Editing a helical minibinder against photoactive yellow protein

The starting design is a helical minibinder of 89 residues, and the prediction finds no dependable way to seat it on its target, photoactive yellow protein from Bacteroidota. All structures and outcomes here reflect how a structure prediction model sees the interface, and none was measured in a laboratory.

Target sequence: MAKTLNFSEQDAFRVLDDAPEVVLDQADFGIIKMTRKGEVMHYNPYESALAGIAPQDALGKNFFTQIAPCTNNFMVAARFMQEEEPVDETIPYVFTYKMTPTKVTLRLLAPRGEDHVYLLVKKE

Starting binder: SVIEFLNELIEELEEQDPEDVLEFFKPLEKYLEEVDENGDEVNKEIKKVIKKARKILKRAEKDEGFTQEDIKQALLNFLNEEAVIFANQ

Predicted structure:
Amino acid sequence: MAKTLNFSEQDAFRVLDDAPEVVLDQADFGIIKMTRKGEVMHYNPYESALAGIAPQDALGKNFFTQIAPCTNNFMVAARFMQEEEPVDETIPYVFTYKMTPTKVTLRLLAPRGEDHVYLLVKKE
Amino acid sequence: SVIEFLNELIEELEEQDPEDVLEFFKPLEKYLEEVDENGDEVNKEIKKVIKKARKILKRAEKDEGFTQEDIKQALLNFLNEEAVIFANQ
């Protein structure tokens, strides 16, 4: 059984939703599952290592205001909060965790009609 | 206020071409160093944010993989982070 998730998967939202948490936790990129307003539902070890935040400490926190305030802007947070258009966008970004600028590639997944979204993070 | 200052700074920086960001930022640092800190807590907090922003810029410039656009993005994302922290604790 294939356990490898792909950052560039065409049907990424469905693949992530269907994946057991152990598979999400083995991914070689960051996976944050959250509500549209940023309440964290899952936070995998890759993202944990990148941010320096334990997965259990991230759960239930707001991603945009408590975990990664550098994303609380029109490029990331606003894209998730609007519901007019489905979002599957891949953009370059710079995180500022721990006062350390880090180049990443973000993939924003917010299909229409879903009650949760994903942010995927791949370190350059 | 700190939030008003940061939001205005973010807006002004967004208008700058990436190659001009450092030259835009330098006079602000110098001005803030000359402002009297006594009794004005807002100016003290602004100075702290600007000092941190300088550290972010230095780290971004040190990384050979960062373009001028990346450095501008790092600065803007850091300033936005500070504005969020002041607004939401």

Every edit is made in the binder, and each mutant is built on and compared with the reference, meaning the best design so far.

1. E81I replaces a glutamate on helix 4 with a branched hydrophobic side chain. With the starting design unplaced, the glutamate has no contacts we can trust. The mutant ranks lower and is set aside. Its placement is also uncertain, so contacts cannot tell us whether losing the charge or adding the isoleucine is responsible.

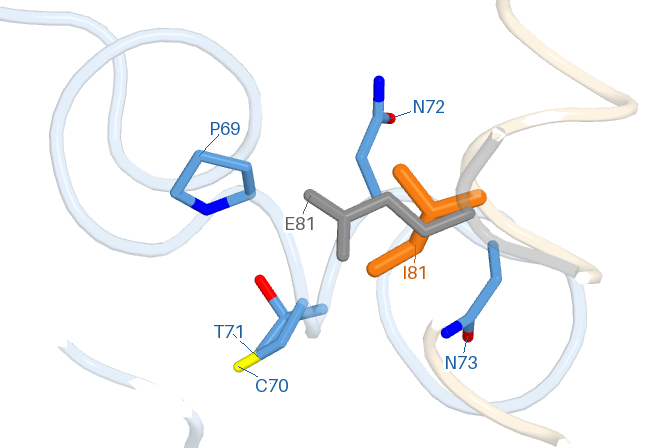
E81I near target P69, C70, T71, N72 and N73, with the two binders superimposed; in the close-ups the old side chain is gray, the new one orange and target residues blue. Each close-up shows one of several predicted models, with close polar atoms joined by dashes; the text follows the consensus of the predictions, so the two can differ.

2. N77L, a turn earlier on helix 4, trades an asparagine with no assignable target partner for a nonpolar residue of similar size. Predicted binding is reduced, and the asparagine stays. Leucine gives up the amide's ability to hydrogen bond, which may matter, but neither design has a reliable pose against which to check that idea.

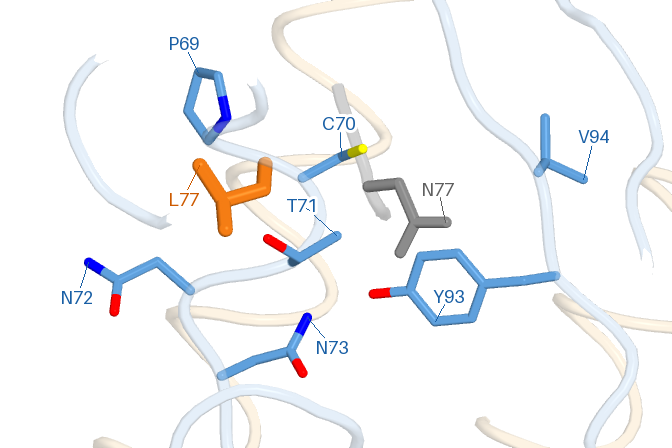
N77L, shown with the target stretch P69 to N73 and target Y93 and V94.

3. R59K exchanges one long, positive side chain for another on helix 3, where the arginine has no established contact. The ranking is essentially unchanged, and the starting design remains the reference. The binder still lacks a defined position on the target, so we learn little about what this residue does.

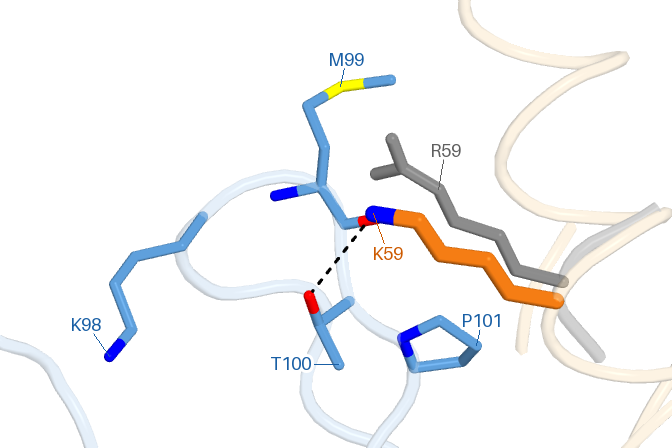
R59K beside target K98, M99, T100 and P101.

4. I85Y puts an aromatic ring and a hydroxyl near the end of helix 4, replacing an isoleucine whose partners are likewise unknown. By the score this mutant is inferior, and it is dropped. No trustworthy complex emerges to explain the loss.

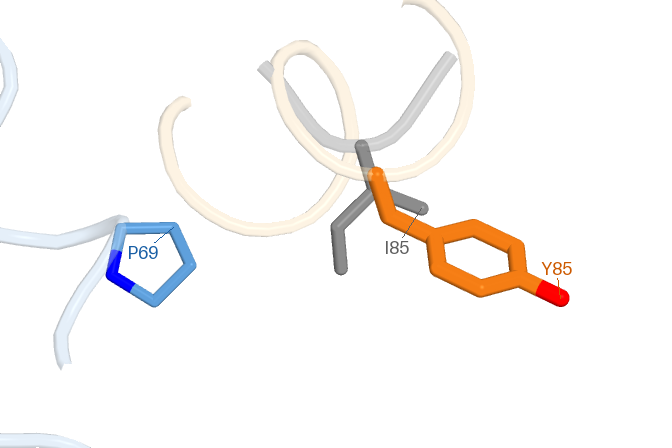
I85Y next to target P69.

5. D20Q replaces an aspartate on helix 2, again without assignable contacts, with a longer, neutral amide. Predicted binding is improved, and this mutant becomes the reference. The binder now has a credible pose, with helices 3 and 4 against the target, yet its Q20 makes no consistent contact there. The effect is presumably indirect, perhaps through removing a charge from a very acidic binder or through glutamine's greater preference for helices.

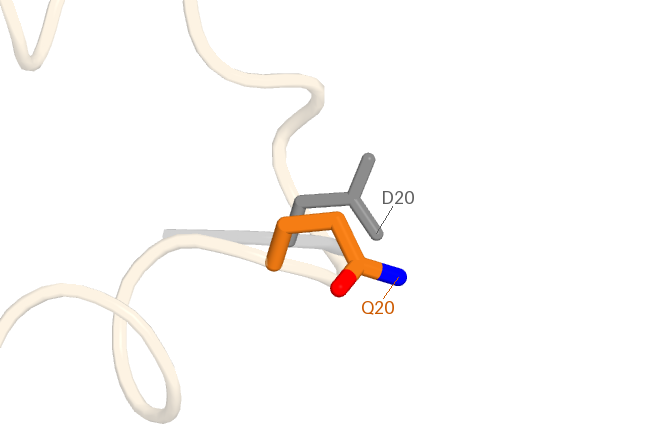
D20Q, with no target residue near enough to draw.

6. E81Y places a large aromatic residue on helix 4, where the reference's glutamate lies against target P69 and C70 and hydrogen bonds to target T96. The mutant ranks far lower and is discarded. The model can no longer place the binder with confidence. Tyrosine can also hydrogen bond, but its rigid ring probably cannot reproduce the carboxylate's geometry in this space.

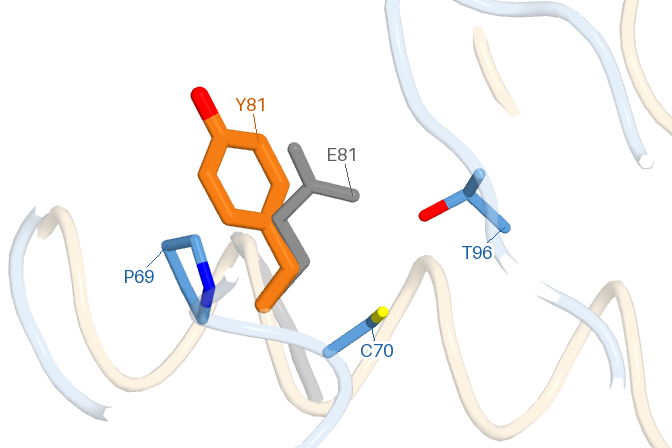
E81Y superimposed on the reference pose, with target P69, C70 and T96.

7. D70E lengthens by one methylene an aspartate on helix 4 that rests against target K103 and forms a salt bridge with it. Predicted binding is reduced, so the aspartate is retained. The pose becomes uncertain even though the charge is conserved, which suggests that the reach of the acid matters, or that the added flexibility is costly.

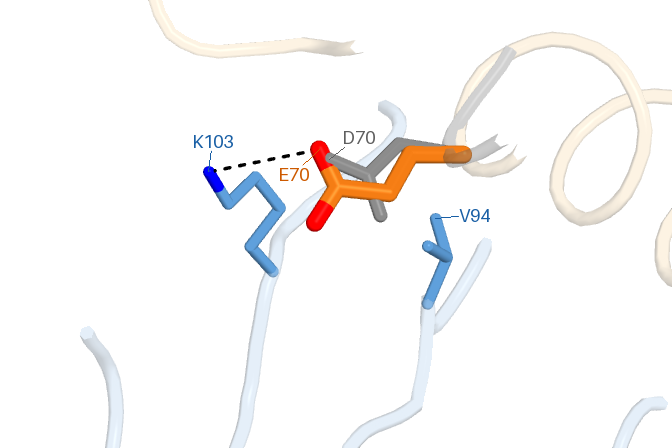
D70E with target V94 and K103.

8. I56A cuts a helix 3 isoleucine, which touches target M99, back to a methyl group. This mutant is markedly inferior by the score and is not kept. It has no settled position on the target. The likely reason is that alanine offers too little nonpolar surface to support the methionine.

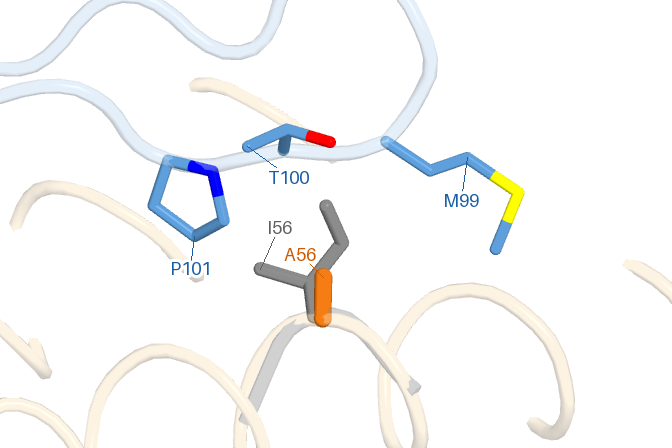
I56A facing target M99, T100 and P101.

9. R59K is now made in the design carrying D20Q, where the arginine hydrogen bonds to the backbone of target M99 and lies along target M99 and P101. Predicted binding is about unchanged, and the reference keeps its arginine. Lysine preserves the backbone bond and the contact with target P101, though it gives up the packing against the methionine. Either long, positive hydrogen bond donor seems able to serve here.

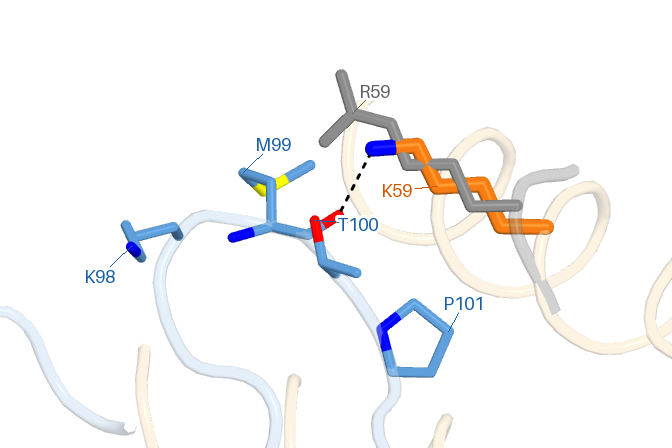
R59K alongside the target loop residues K98, M99, T100 and P101.

10. A60T adds a branch and a hydroxyl to a helix 3 alanine that sits against target P101. The ranking falls steeply, and alanine stays. The model loses confidence in the arrangement, plausibly because a proline already touching the alanine's methyl group leaves little room for more. Threonine's weaker preference for helices could add to the cost.

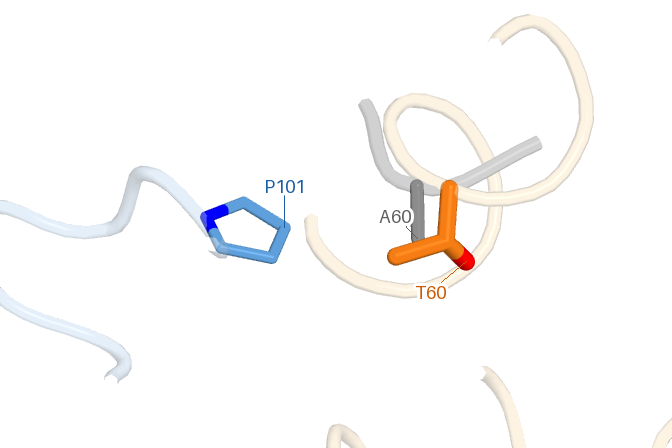
A60T opposite target P101.

11. V84M swaps a compact valine on helix 4, nestled among target T65, P69 and N72, for a longer and more flexible side chain. Predicted binding is greatly reduced, leaving the reference as it was. No reliable pose survives. Since both residues are hydrophobic, length and shape are the more likely problem.

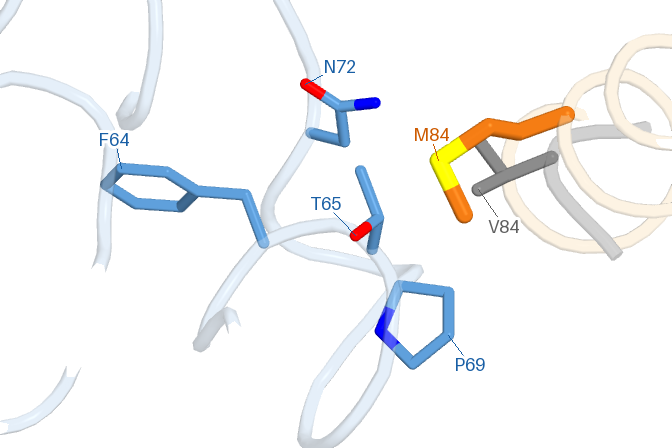
V84M among target F64, T65, P69 and N72.

12. I56R on helix 3 is combined with A74S, N80D and E81K on helix 4. In the reference, binder I56 meets target M99, while binder A74 only grazes target V94, T96 and P101. Binder N80 hydrogen bonds to the backbone of target P69 and N72, and binder E81 contacts target P69, C70 and T96. The combination ranks far lower, and none of it is carried forward. With the placement now doubtful, there are several suspects: a charge introduced at a nonpolar contact, an amide donor removed, and a charge reversed at binder position 81. Their separate effects cannot be resolved.

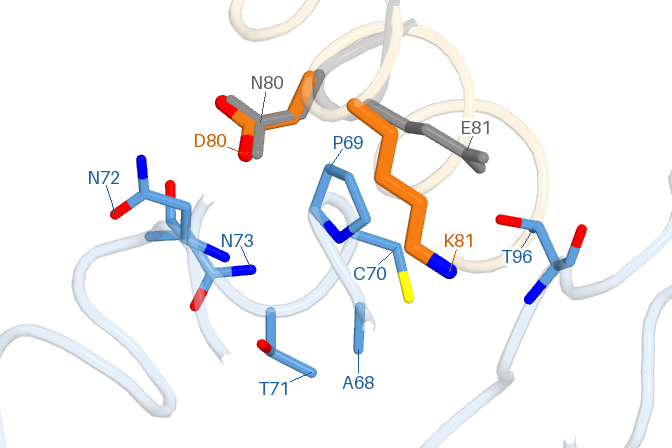
E81K and N80D overlaid on the reference pose, with target A68 to N73 and T96.

13. I56V removes a single methyl group from the helix 3 isoleucine that contacts target M99. Predicted binding is greatly improved, making this the new reference. The valine touches both M99 and P101 of the target, and binder F78 gains a contact with target T96. A slightly smaller branched residue probably lets this target loop settle more closely against helices 3 and 4. Given the large loss with alanine, the useful range of size looks narrow.

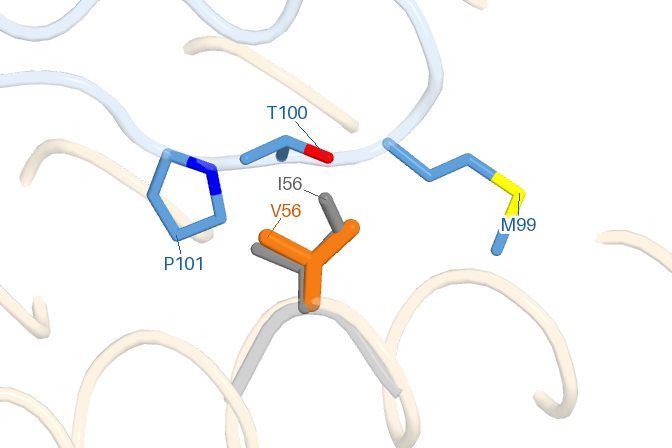
I56V with target M99, T100 and P101.

14. K30R on helix 2 comes together with Q73F, N80T and I85Y on helix 4. Binder K30 has no persistent target partner, while binder Q73 lies on target Y93 and V94 and hydrogen bonds to the latter's backbone. Binder N80 bonds to the backbone of target P69 and N72, and binder I85 touches target P69. The mutant is superior by the score, and all four edits pass into the reference. The new phenylalanine gives up the hydrogen bond but covers target M75 as well as Y93 and V94, a nonpolar patch well suited to a ring. The threonine only brushes target P69, C70 and N72, the arginine and tyrosine find no lasting contact, and binder N77 now meets target C70. Q73F is an appealing explanation, but no mutant isolates it. I85Y ranked lower alone in the starting design, and here it could be helpful, neutral or a cost that the other edits outweigh.

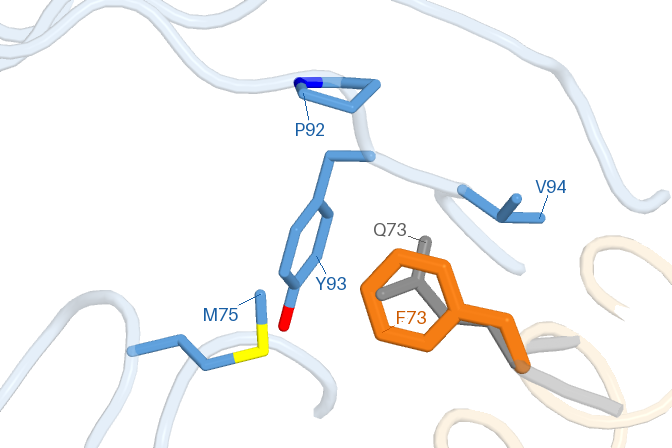
Q73F beside target M75, P92, Y93 and V94.

15. E81D shortens the helix 4 glutamate that rests on target P69 and C70 and hydrogen bonds to target T96. The mutant ranks higher and takes over as the reference. Aspartate keeps the packing but bonds to the backbone of target C70 instead. Its neighbours adjust: binder T80 settles against target C70, and binder Y85 now touches target P69 and hydrogen bonds to the backbone of target I67. In exchange, binder N77 loses target Y93, and binder V84 loses target T65 and N72. The shorter acid seems to let helix 4 sit more favorably on this part of the target. A preference for a small polar acceptor would also fit the results with isoleucine, tyrosine and the combination containing lysine.

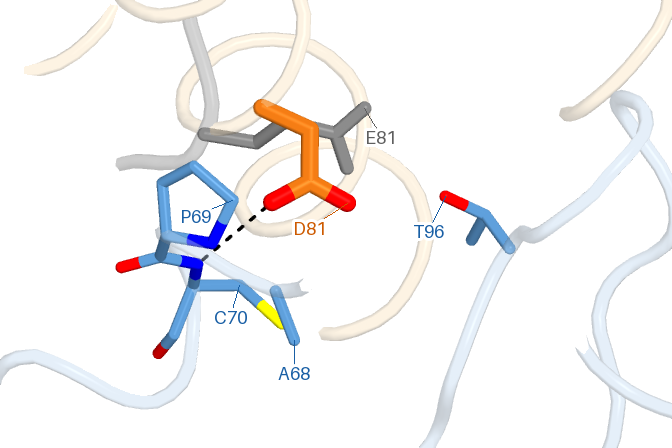
E81D near target A68, P69, C70 and T96.

16. K52R and R59D on helix 3 are joined by F66L in the following loop and F78L on helix 4. Binder K52 leans on target M99, and binder R59 bonds to that residue's backbone while touching target P101. Binder F66 spans target V94, P101, T102 and K103, and binder F78 meets target T96 and M99. Predicted binding is sharply reduced, and the reference stands. The mutant cannot be placed reliably. Aspartate cannot donate a hydrogen bond as arginine and lysine do, and the leucines may leave gaps where the rings were, but the loss cannot be pinned on any one edit.

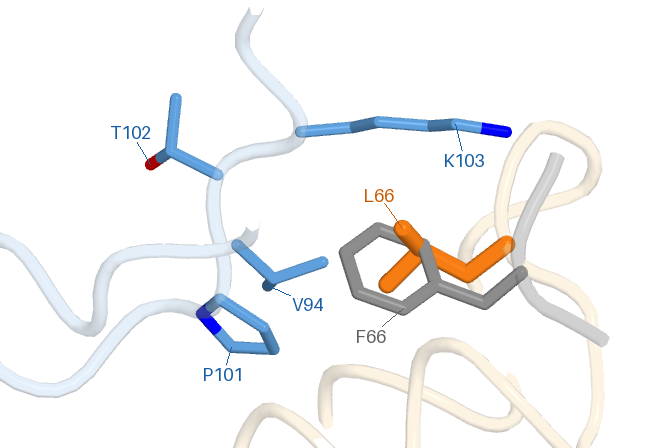
F66L with target V94, P101, T102 and K103.

17. V56W on helix 3, G65Q in the loop, and F78N and T80I on helix 4 are made together. Binder V56 fits against target T96, M99 and P101, and the backbone of binder G65 hydrogen bonds to target K103. Binder F78 contacts target T96 and M99, and binder T80 contacts target C70. The result is far inferior by the score and is not adopted. There is no dependable complex to inspect. Tryptophan is probably too bulky where valine outranks even isoleucine, although the lost aromatic ring, a stiffer loop or the larger residue at binder position 80 could also contribute.

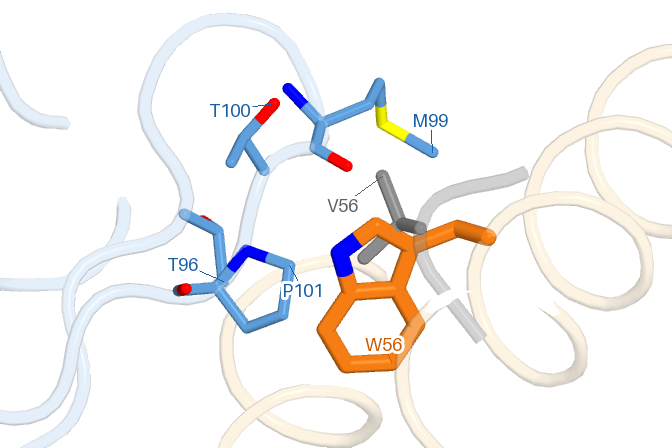
V56W facing target T96, M99, T100 and P101.

The best design overall is mutant 15, which carries D20Q, K30R, I56V, Q73F, N80T, E81D and I85Y. It ranks far higher than the starting design, and its interface is predicted with confidence.

Final binder: SVIEFLNELIEELEEQDPEQVLEFFKPLERYLEEVDENGDEVNKEIKKVIKKARKVLKRAEKDEGFTQEDIKFALLNFLTDEAVYFANQ

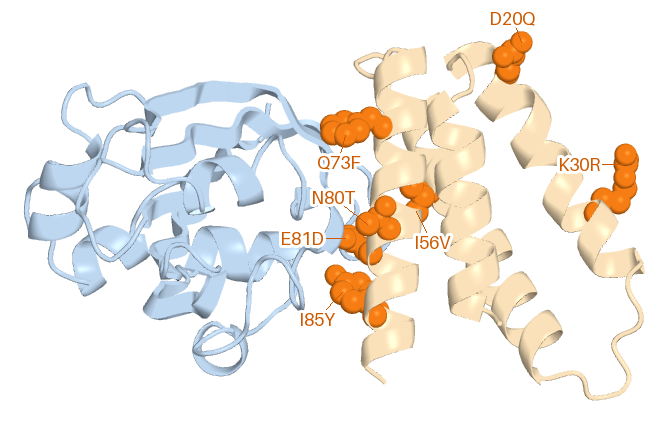
The whole final complex, with the target pale blue, the binder pale orange and side chains that differ from the start shown as orange spheres.

The predictions favor a binder that fits closely around the target loop from T96 to P101. On helix 3, that means valine at position 56, alanine at 60, and a long positive donor at 59, either arginine or lysine, to reach the backbone of target M99. Binder K52 and F78 also pack against that methionine. Along the neighbouring target strands, the favored design uses aromatic rings at binder positions 66 and 73, though neither was tested alone, and holds target K103 with the short acid of binder D70 and the backbone of binder G65.

Around target P69 and C70, the predictions favor compact side chains on helix 4, particularly aspartate at 81 and valine at 84, with threonine at 80 alongside. Binder N77, Y85 and N88 add hydrogen bonds to the target backbone at V94, I67 and T65, respectively. Away from the interface, glutamine is preferred to aspartate at binder position 20, for reasons the contacts do not reveal.

The changes to avoid, by these predictions, are extra bulk or length at binder positions 60, 70, 81 and 84, and trimming position 56 down to alanine. Large or charged residues at 56, charge reversals at 59 and 81, and removal of the rings at 66 and 78 are also suspect, although they appear only in combinations. Matching the chemical class is not enough on this surface, where a single carbon at binder position 56, 70 or 81 changes predicted binding.